Designing a minibinder against an acyl carrier protein

The target is an acyl carrier protein from a bacterium of the PVC group. Proteins of this family typically carry growing acyl chains between biosynthetic enzymes.

Target sequence: MATSEEVFEKVQETLVDALGVDDDEVTREATLIGDLGAESIDFLDIIFRLEKNFDIKIPRGELFPENLAAADSGFVEDGVVTDKGIAELRARMPHADVDSFADDPKVENIQELFTVDMICKFLESKVNG

Starting binder, 63 residues: SNAEDRLYEITKSMTREERHAKFRQVVEEAEANGDTDSPLYKALKYLLDNDNGLEYMASVFGQ

Modelled complex:
Amino acid sequence: MATSEEVFEKVQETLVDALGVDDDEVTREATLIGDLGAESIDFLDIIFRLEKNFDIKIPRGELFPENLAAADSGFVEDGVVTDKGIAELRARMPHADVDSFADDPKVENIQELFTVDMICKFLESKVNG
Amino acid sequence: SNAEDRLYEITKSMTREERHAKFRQVVEEAEANGDTDSPLYKALKYLLDNDNGLEYMASVFGQ
Repeated sequence: MATSEEVFEKVQETLVDALGVDDDEVTREATLIGDLGAESIDFLDIIFRLEKNFDIKIPRGELFPENLAAADSGFVEDGVVTDKGIAELRARMPHADVDSFADDPKVENIQELFTVDMICKFLESKVNG
Repeated sequence: SNAEDRLYEITKSMTREERHAKFRQVVEEAEANGDTDSPLYKALKYLLDNDNGLEYMASVFGQ
């Protein structure tokens, strides 16, 4: 069983190596894009490093979701994620703080779900589960 | 996959800019050769087509 702190330390090291940030910038609350400057292509490098560092497989879309539904699915209306879209986010991102996002569910705010904490919780579940 | 493992081994010691350039090169070579069915190509292509924060955010909901 890996402890929460052991997982965090490995994730911090991974993000320092992948993004070139300082270790003190990597807090559990930090967002990958807004706070740590990640671009989407960095997500693949992060995945590679996590798989090696934790000796696991992370299937495509499990940590960083892709194209959840077609544009006409009813998930988004006028740049706002609908209740249907929120339900799908909860299902696909069980480790993200979807409740906080749902208070102002603009599509442009979805980056708030991609935190260091979300990664840590995903890995705790994957490793300890 | 072996392809993913090899790409990791090649890129793990690169700078961030070098890794990004290598990922683009992999996509470009695959397209030039018509070799676009692999899972690695598809993953890289998706991320490169949606590489800034707003584009990626929109892509999560197919926007």

The site centers on the target helix from S40 to K52, where acidic D42 and D45 sit among hydrophobic I41, L44 and F48. Beside it lie a loop around E66 and L68 and a greasy patch around I110 and F114. All structures and binding effects here are predictions from modelled interfaces, not measurements. Each design is built on and compared with the reference, the best design so far, and substitutions always refer to the binder.

The first design carries D51->E, in the loop after binder helix 3, and predicted affinity is essentially unchanged. Both residues hydrogen-bond to target S40 through their backbone, which may explain the indifference to side-chain length. Glutamate adds a bond to the S40 backbone but also brings negative charge near target E39. The starting binder remains the reference.

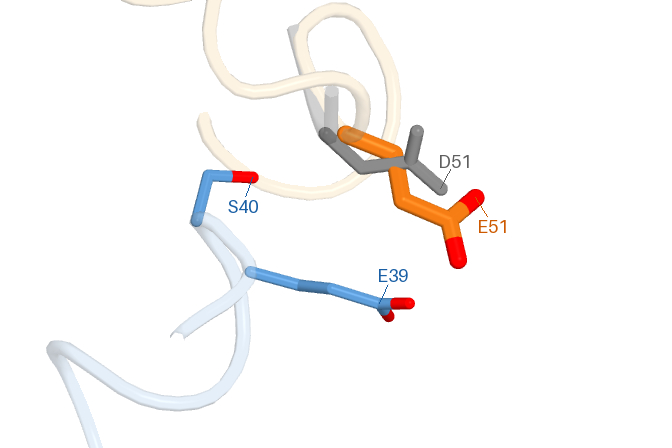
D51->E beside target E39 and S40, with the old side chain in gray, the new one in orange and target residues in blue. In every panel, a dashed line is a polar contact in that particular model; the text counts only contacts that most of the models share.

Pairing E4->D in helix 1 with F23->Y in helix 2 increases predicted affinity. Position 4 rests against target F48 either way. The ring at 23 keeps target I41 and D45, trades F48 for L44, and now hydrogen-bonds to D45. Tyrosine plausibly suits a spot where a carboxylate borders hydrophobic surface, although the two effects cannot be separated. Both substitutions enter the reference.

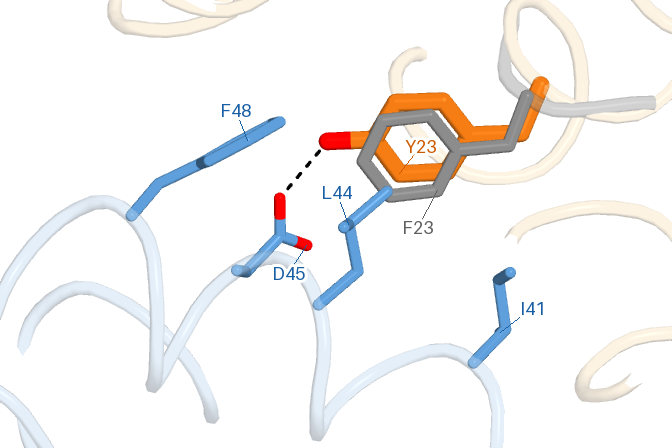
F23->Y with target I41, L44, D45 and F48.

With L47->M in helix 3 and M57->L in helix 4, the design scores far below the reference. M47 retains target S40, I41 and L44 and adds F43, while L57 retains I110, Q111 and F114 and adds I33. Elsewhere, binder Y23 leaves target L44 and binder D51 loses a backbone bond to S40. These modest changes do not explain so large a drop.

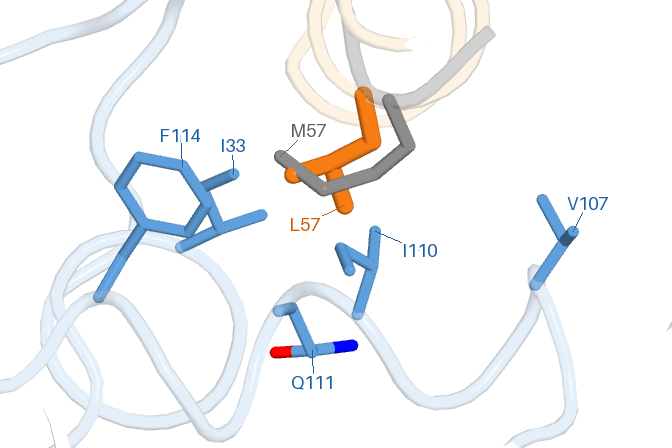
M57->L with target I33, V107, I110, Q111 and F114.

Next come Y8->L in helix 1 and A43->I in helix 3, and predicted binding is greatly reduced. The new residues keep their predecessors' partners, target F48 and K52 for position 8 and R60 for position 43. However, binder D5 loses its salt bridge to K52 and binder L7 loses F48. Helix 1 may sit less snugly, but either substitution could be responsible.

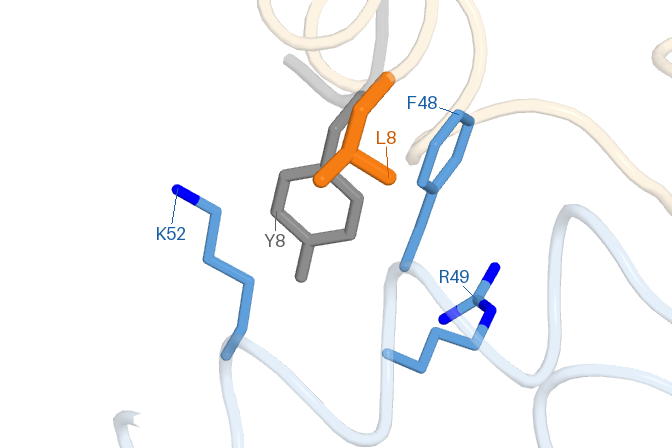
Y8->L with target F48, R49 and K52.

Combining L47->M with F61->R in the C-terminal tail gives a better predicted binder. M47 again adds target F43. F61 lay among hydrophobic target residues including L68, F75 and I110, whereas R61 finds no lasting partner, and binder V60 also lets go of L68. In exchange, binder Y46 bonds to the backbone of target N67, binder G53 bonds to Q111, and binder L54 meets V107. The gain may come from this resettling around helix 4, though neither substitution can claim it alone. Both are kept, and the tolerance of M47 casts suspicion on L57 in the earlier pair.

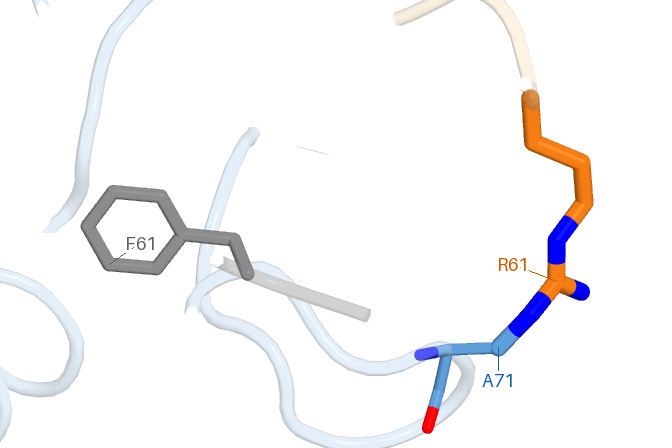
F61->R near target A71, with the old binder laid onto the new pose.

M57->V on its own makes predicted affinity much lower. In the reference, M57 now lies against target M93, I110, Q111 and F114, and its backbone bonds to those of L68 and A69. Valine holds none of these, the binder shifts, and binder D51 and N52 lose their bonds to target S40. A short, branched side chain probably cannot reach into the patch as flexible methionine does.

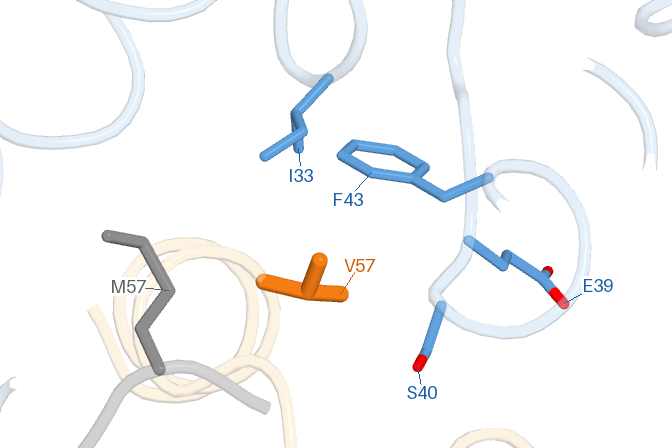
M57->V with target I33, E39, S40 and F43, the old binder laid onto the new pose.

A design with Y23->F and M57->L is a much poorer predicted binder. Without the hydroxyl, position 23 loses its hydrogen bond to target D45 and moves from L44 back to F48. L57 keeps only target I110, and binder G53 and L54 lose Q111 and V107 respectively. Both parts of the interface weaken, so the cost cannot be assigned to one.

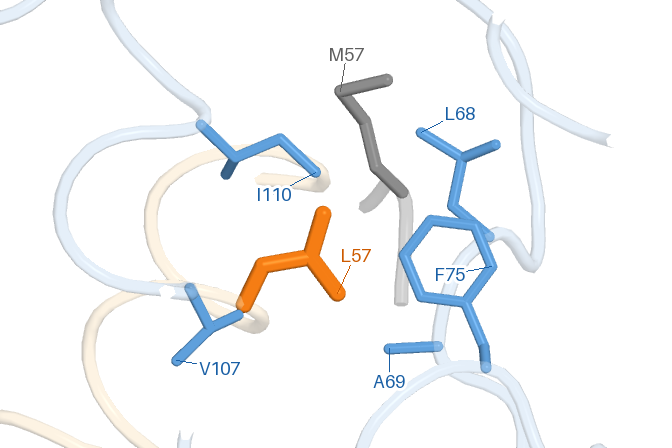
M57->L with target L68, A69, F75, V107 and I110, the old binder laid onto the new pose.

When Y23->W joins N52->L, predicted affinity decreases sharply. Y23 fitted against target I41, L44 and D45, and the backbone of loop residue N52 bonded to target S40. The variant cannot be placed reliably, so its contacts are unknown. Tryptophan may be too bulky, or leucine may disfavor a turn that asparagine accommodates.

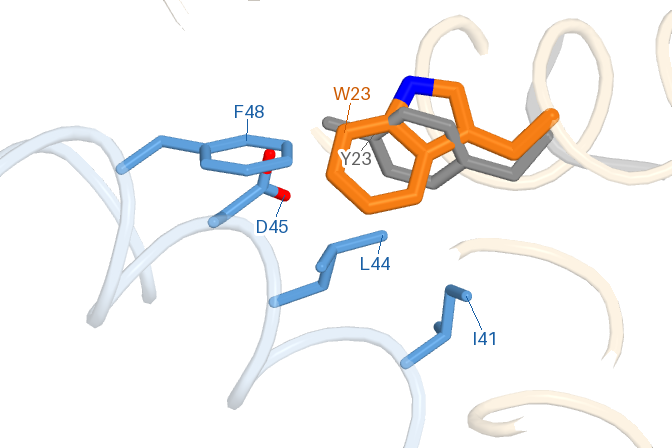
Y23->W with target I41, L44, D45 and F48.

Y23->F together with L54->E in helix 4 scores well below the reference. F23 again lacks the hydrogen bond to target D45. L54 covered target V107 and bonded through its backbone to Q111, while E54 makes no persistent contact. A carboxylate is likely a poor match for this hydrophobic spot on an acidic protein, but the change at 23 may share the cost.

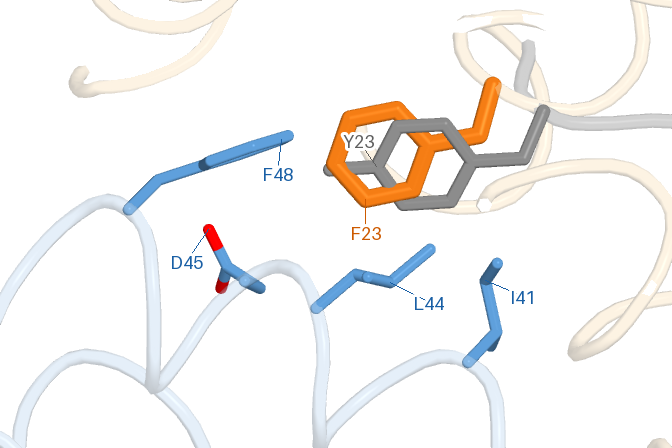
Y23->F with target I41, L44, D45 and F48.

With the adjacent substitutions M57->L and A58->H, predicted binding is reduced. H58 settles against target A69 and V107, which alanine only grazed. L57 keeps I110, Q111 and F114 but gives up M93 and the backbone bond to A69, and binder G53 and L54 lose their bonds to Q111. Leucine at 57 has accompanied a decline each time, which points toward it without isolating it.

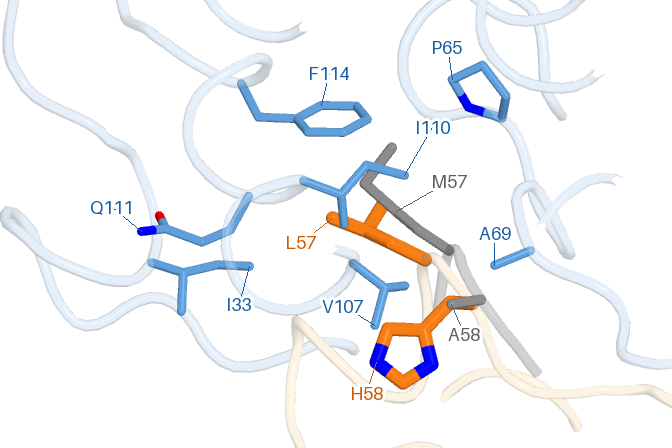
M57->L and A58->H with target I33, P65, A69, V107, I110, Q111 and F114.

The substitution R16->L in helix 2 greatly decreases predicted affinity. R16 formed a salt bridge with target D42, bonded to the backbone of G37 and lay against L19. Leucine can supply neither polar interaction, and modelling finds no dependable binding arrangement. The arginine probably helps locate the binder on the acidic helix.

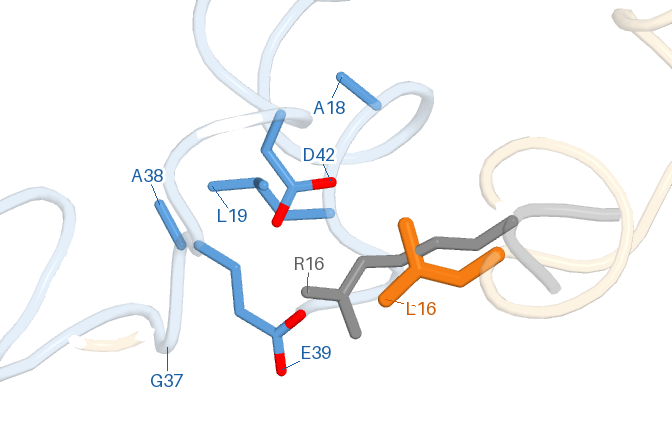
R16->L with target A18, L19, G37, A38, E39 and D42.

Trying A58->M in helix 4 yields a design that scores above the reference. Where alanine barely reached the target, methionine nestles among A69, F75, V107 and I110, including some of the surface F61 once covered. Burying this hydrophobic patch appears to outweigh the loss of the backbone bond between binder M57 and target A69. M58 is carried forward.

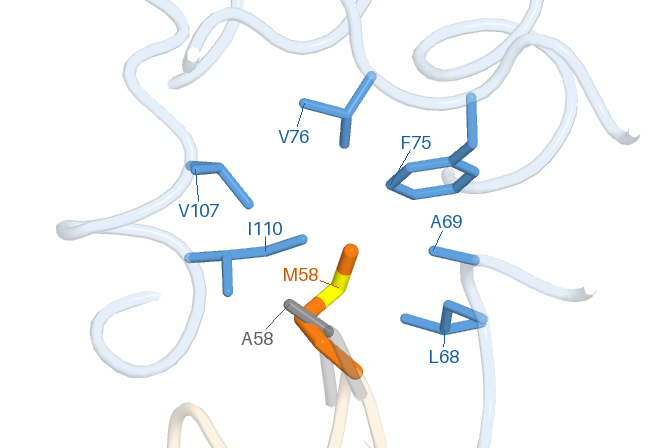
A58->M with target L68, A69, F75, V76, V107 and I110.

For R19->E in helix 2, predicted affinity is far lower. R19 made a salt bridge with target D45 and bonded to the backbone of A18, despite lying near the positive R49. The variant has no trustworthy modelled position. Glutamate would face D45 with like charge, and any attraction to R49 seems insufficient to compensate.

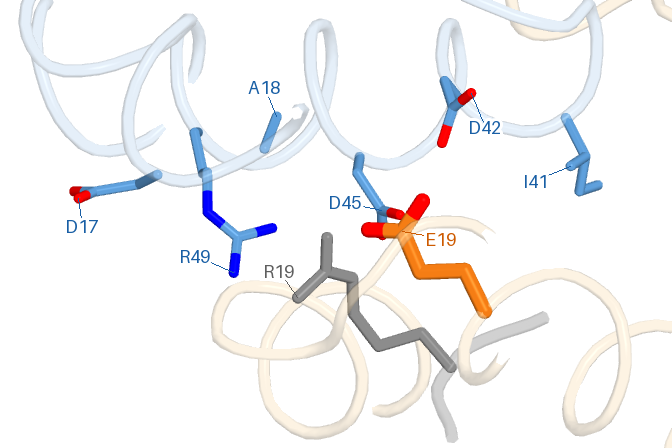
R19->E with target D17, A18, I41, D42, D45 and R49, the variant laid onto the earlier design's pose.

Y23->L alone produces a much poorer predicted binder. Leucine touches only target I41, giving up L44 and both the packing and the hydrogen bond with D45. Farther away, binder N52 loses target S40, and binder L54 and M57 lose Q111. This isolates the value of tyrosine over leucine, though it does not separate the ring's contribution from the hydroxyl's.

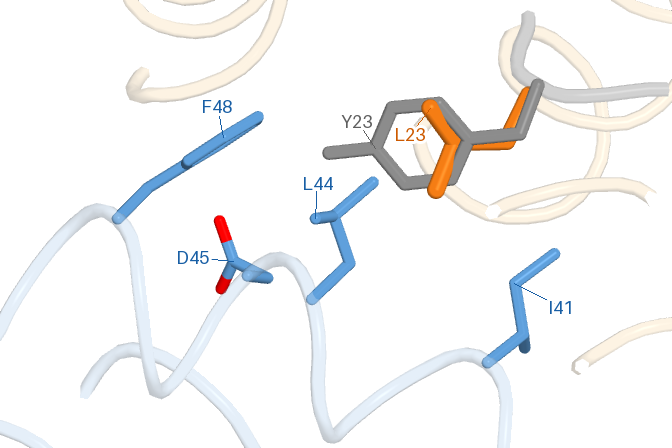
Y23->L with target I41, L44, D45 and F48.

After M58->F, predicted binding is strongly reduced. The ring retains target A69, F75 and I110 but misses V107. Binder L54 picks up target I33 and I110, while distant contacts slip, including binder Y8 on target F48 and binder Y23 on target L44. A rigid ring may fit this patch only by nudging the whole binder, where methionine can bend.

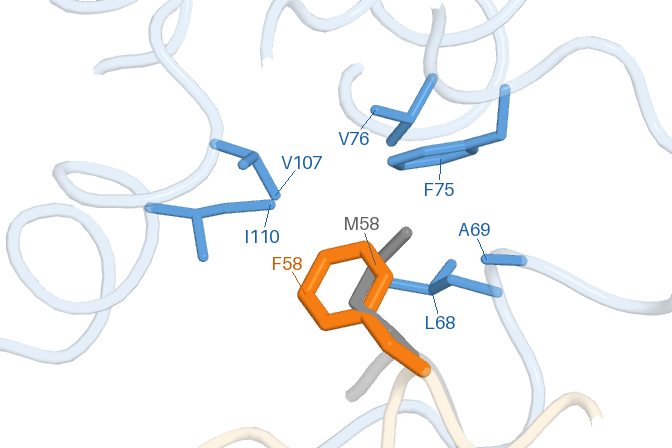
M58->F with target L68, A69, F75, V76, V107 and I110.

The pair Y46->E in helix 3 and M57->Q scores far below the reference. E46 gains a salt bridge to target R60, but loses the bond to the N67 backbone and puts negative charge beside E66, against which the tyrosine rested. Q57 makes only a backbone bond to target A69, abandoning L68, I110, Q111 and F114. Glutamine is about as long as methionine, so hydrophobicity may matter as well as reach, although E46 confounds the comparison.

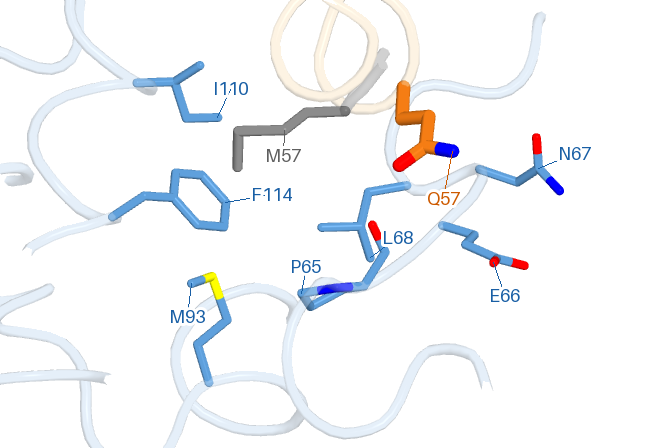
M57->Q with target P65, E66, N67, L68, M93, I110 and F114.

With A43->R and L44->F, both in helix 3, predicted affinity falls steeply. Position 43 moves from target R60 to target L44, which binder residue 44 touches before and after. Binder Y46 loses target E66 and N67, and binder L48 loses I41. The added bulk, perhaps with repulsion from R60, may unseat helix 3.

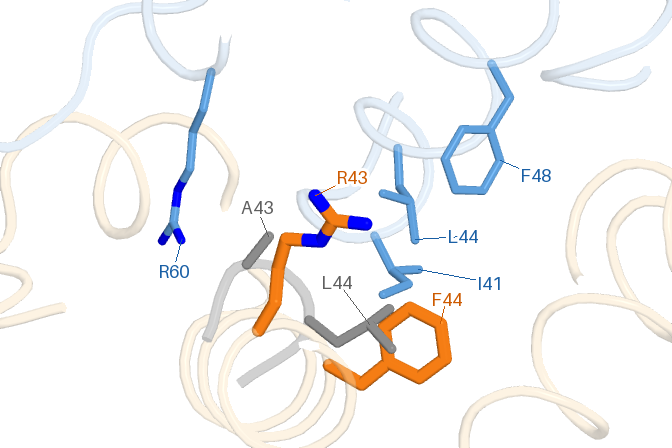
A43->R and L44->F with target I41, L44, F48 and R60.

The best design overall carries E4->D, F23->Y, L47->M, A58->M and F61->R. It scores far above the starting binder, and its interface is modelled with confidence.

Final sequence: SNADDRLYEITKSMTREERHAKYRQVVEEAEANGDTDSPLYKALKYMLDNDNGLEYMMSVRGQ

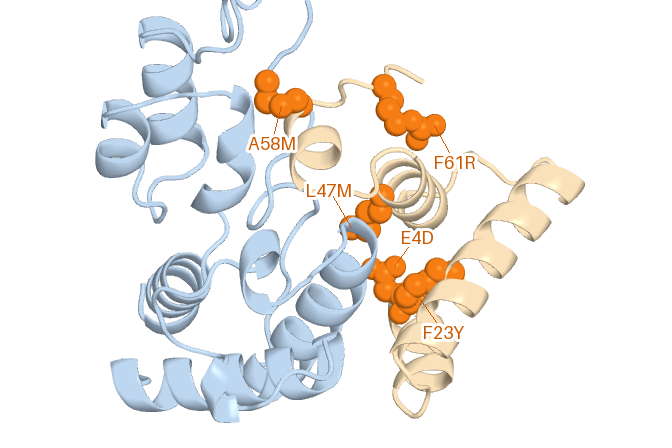
The final complex, with the target in pale blue, the binder in pale orange and side chains that differ from the start as orange spheres.

Against this target, the predictions favor a binder that grips both the acidic helix and the neighboring hydrophobic patch. On the helix, they favor arginines at binder positions 16 and 19 for target D42 and D45, and tyrosine at 23 to cover I41 and L44 while bonding to D45. On the patch, they favor flexible, unbranched hydrophobic side chains, with binder M57 against target L68, I110 and F114, and binder M58 against A69, F75, V107 and I110. Single substitutions support each of these choices.

Evidence from paired substitutions is weaker, but suggests keeping binder Y8 on target F48, a small residue at 43 facing R60, Y46 by E66 and L54 on V107. The binder loop from 50 to 52 holds target S40 through its backbone and accepts either acidic residue at 51, and the tail can do without an aromatic at 61. The predictions argue against removing the positive charge at 16 or reversing it at 19, replacing the tyrosine at 23, putting branched or polar residues at 57, placing phenylalanine at 58, and enlarging 43 and 44 together.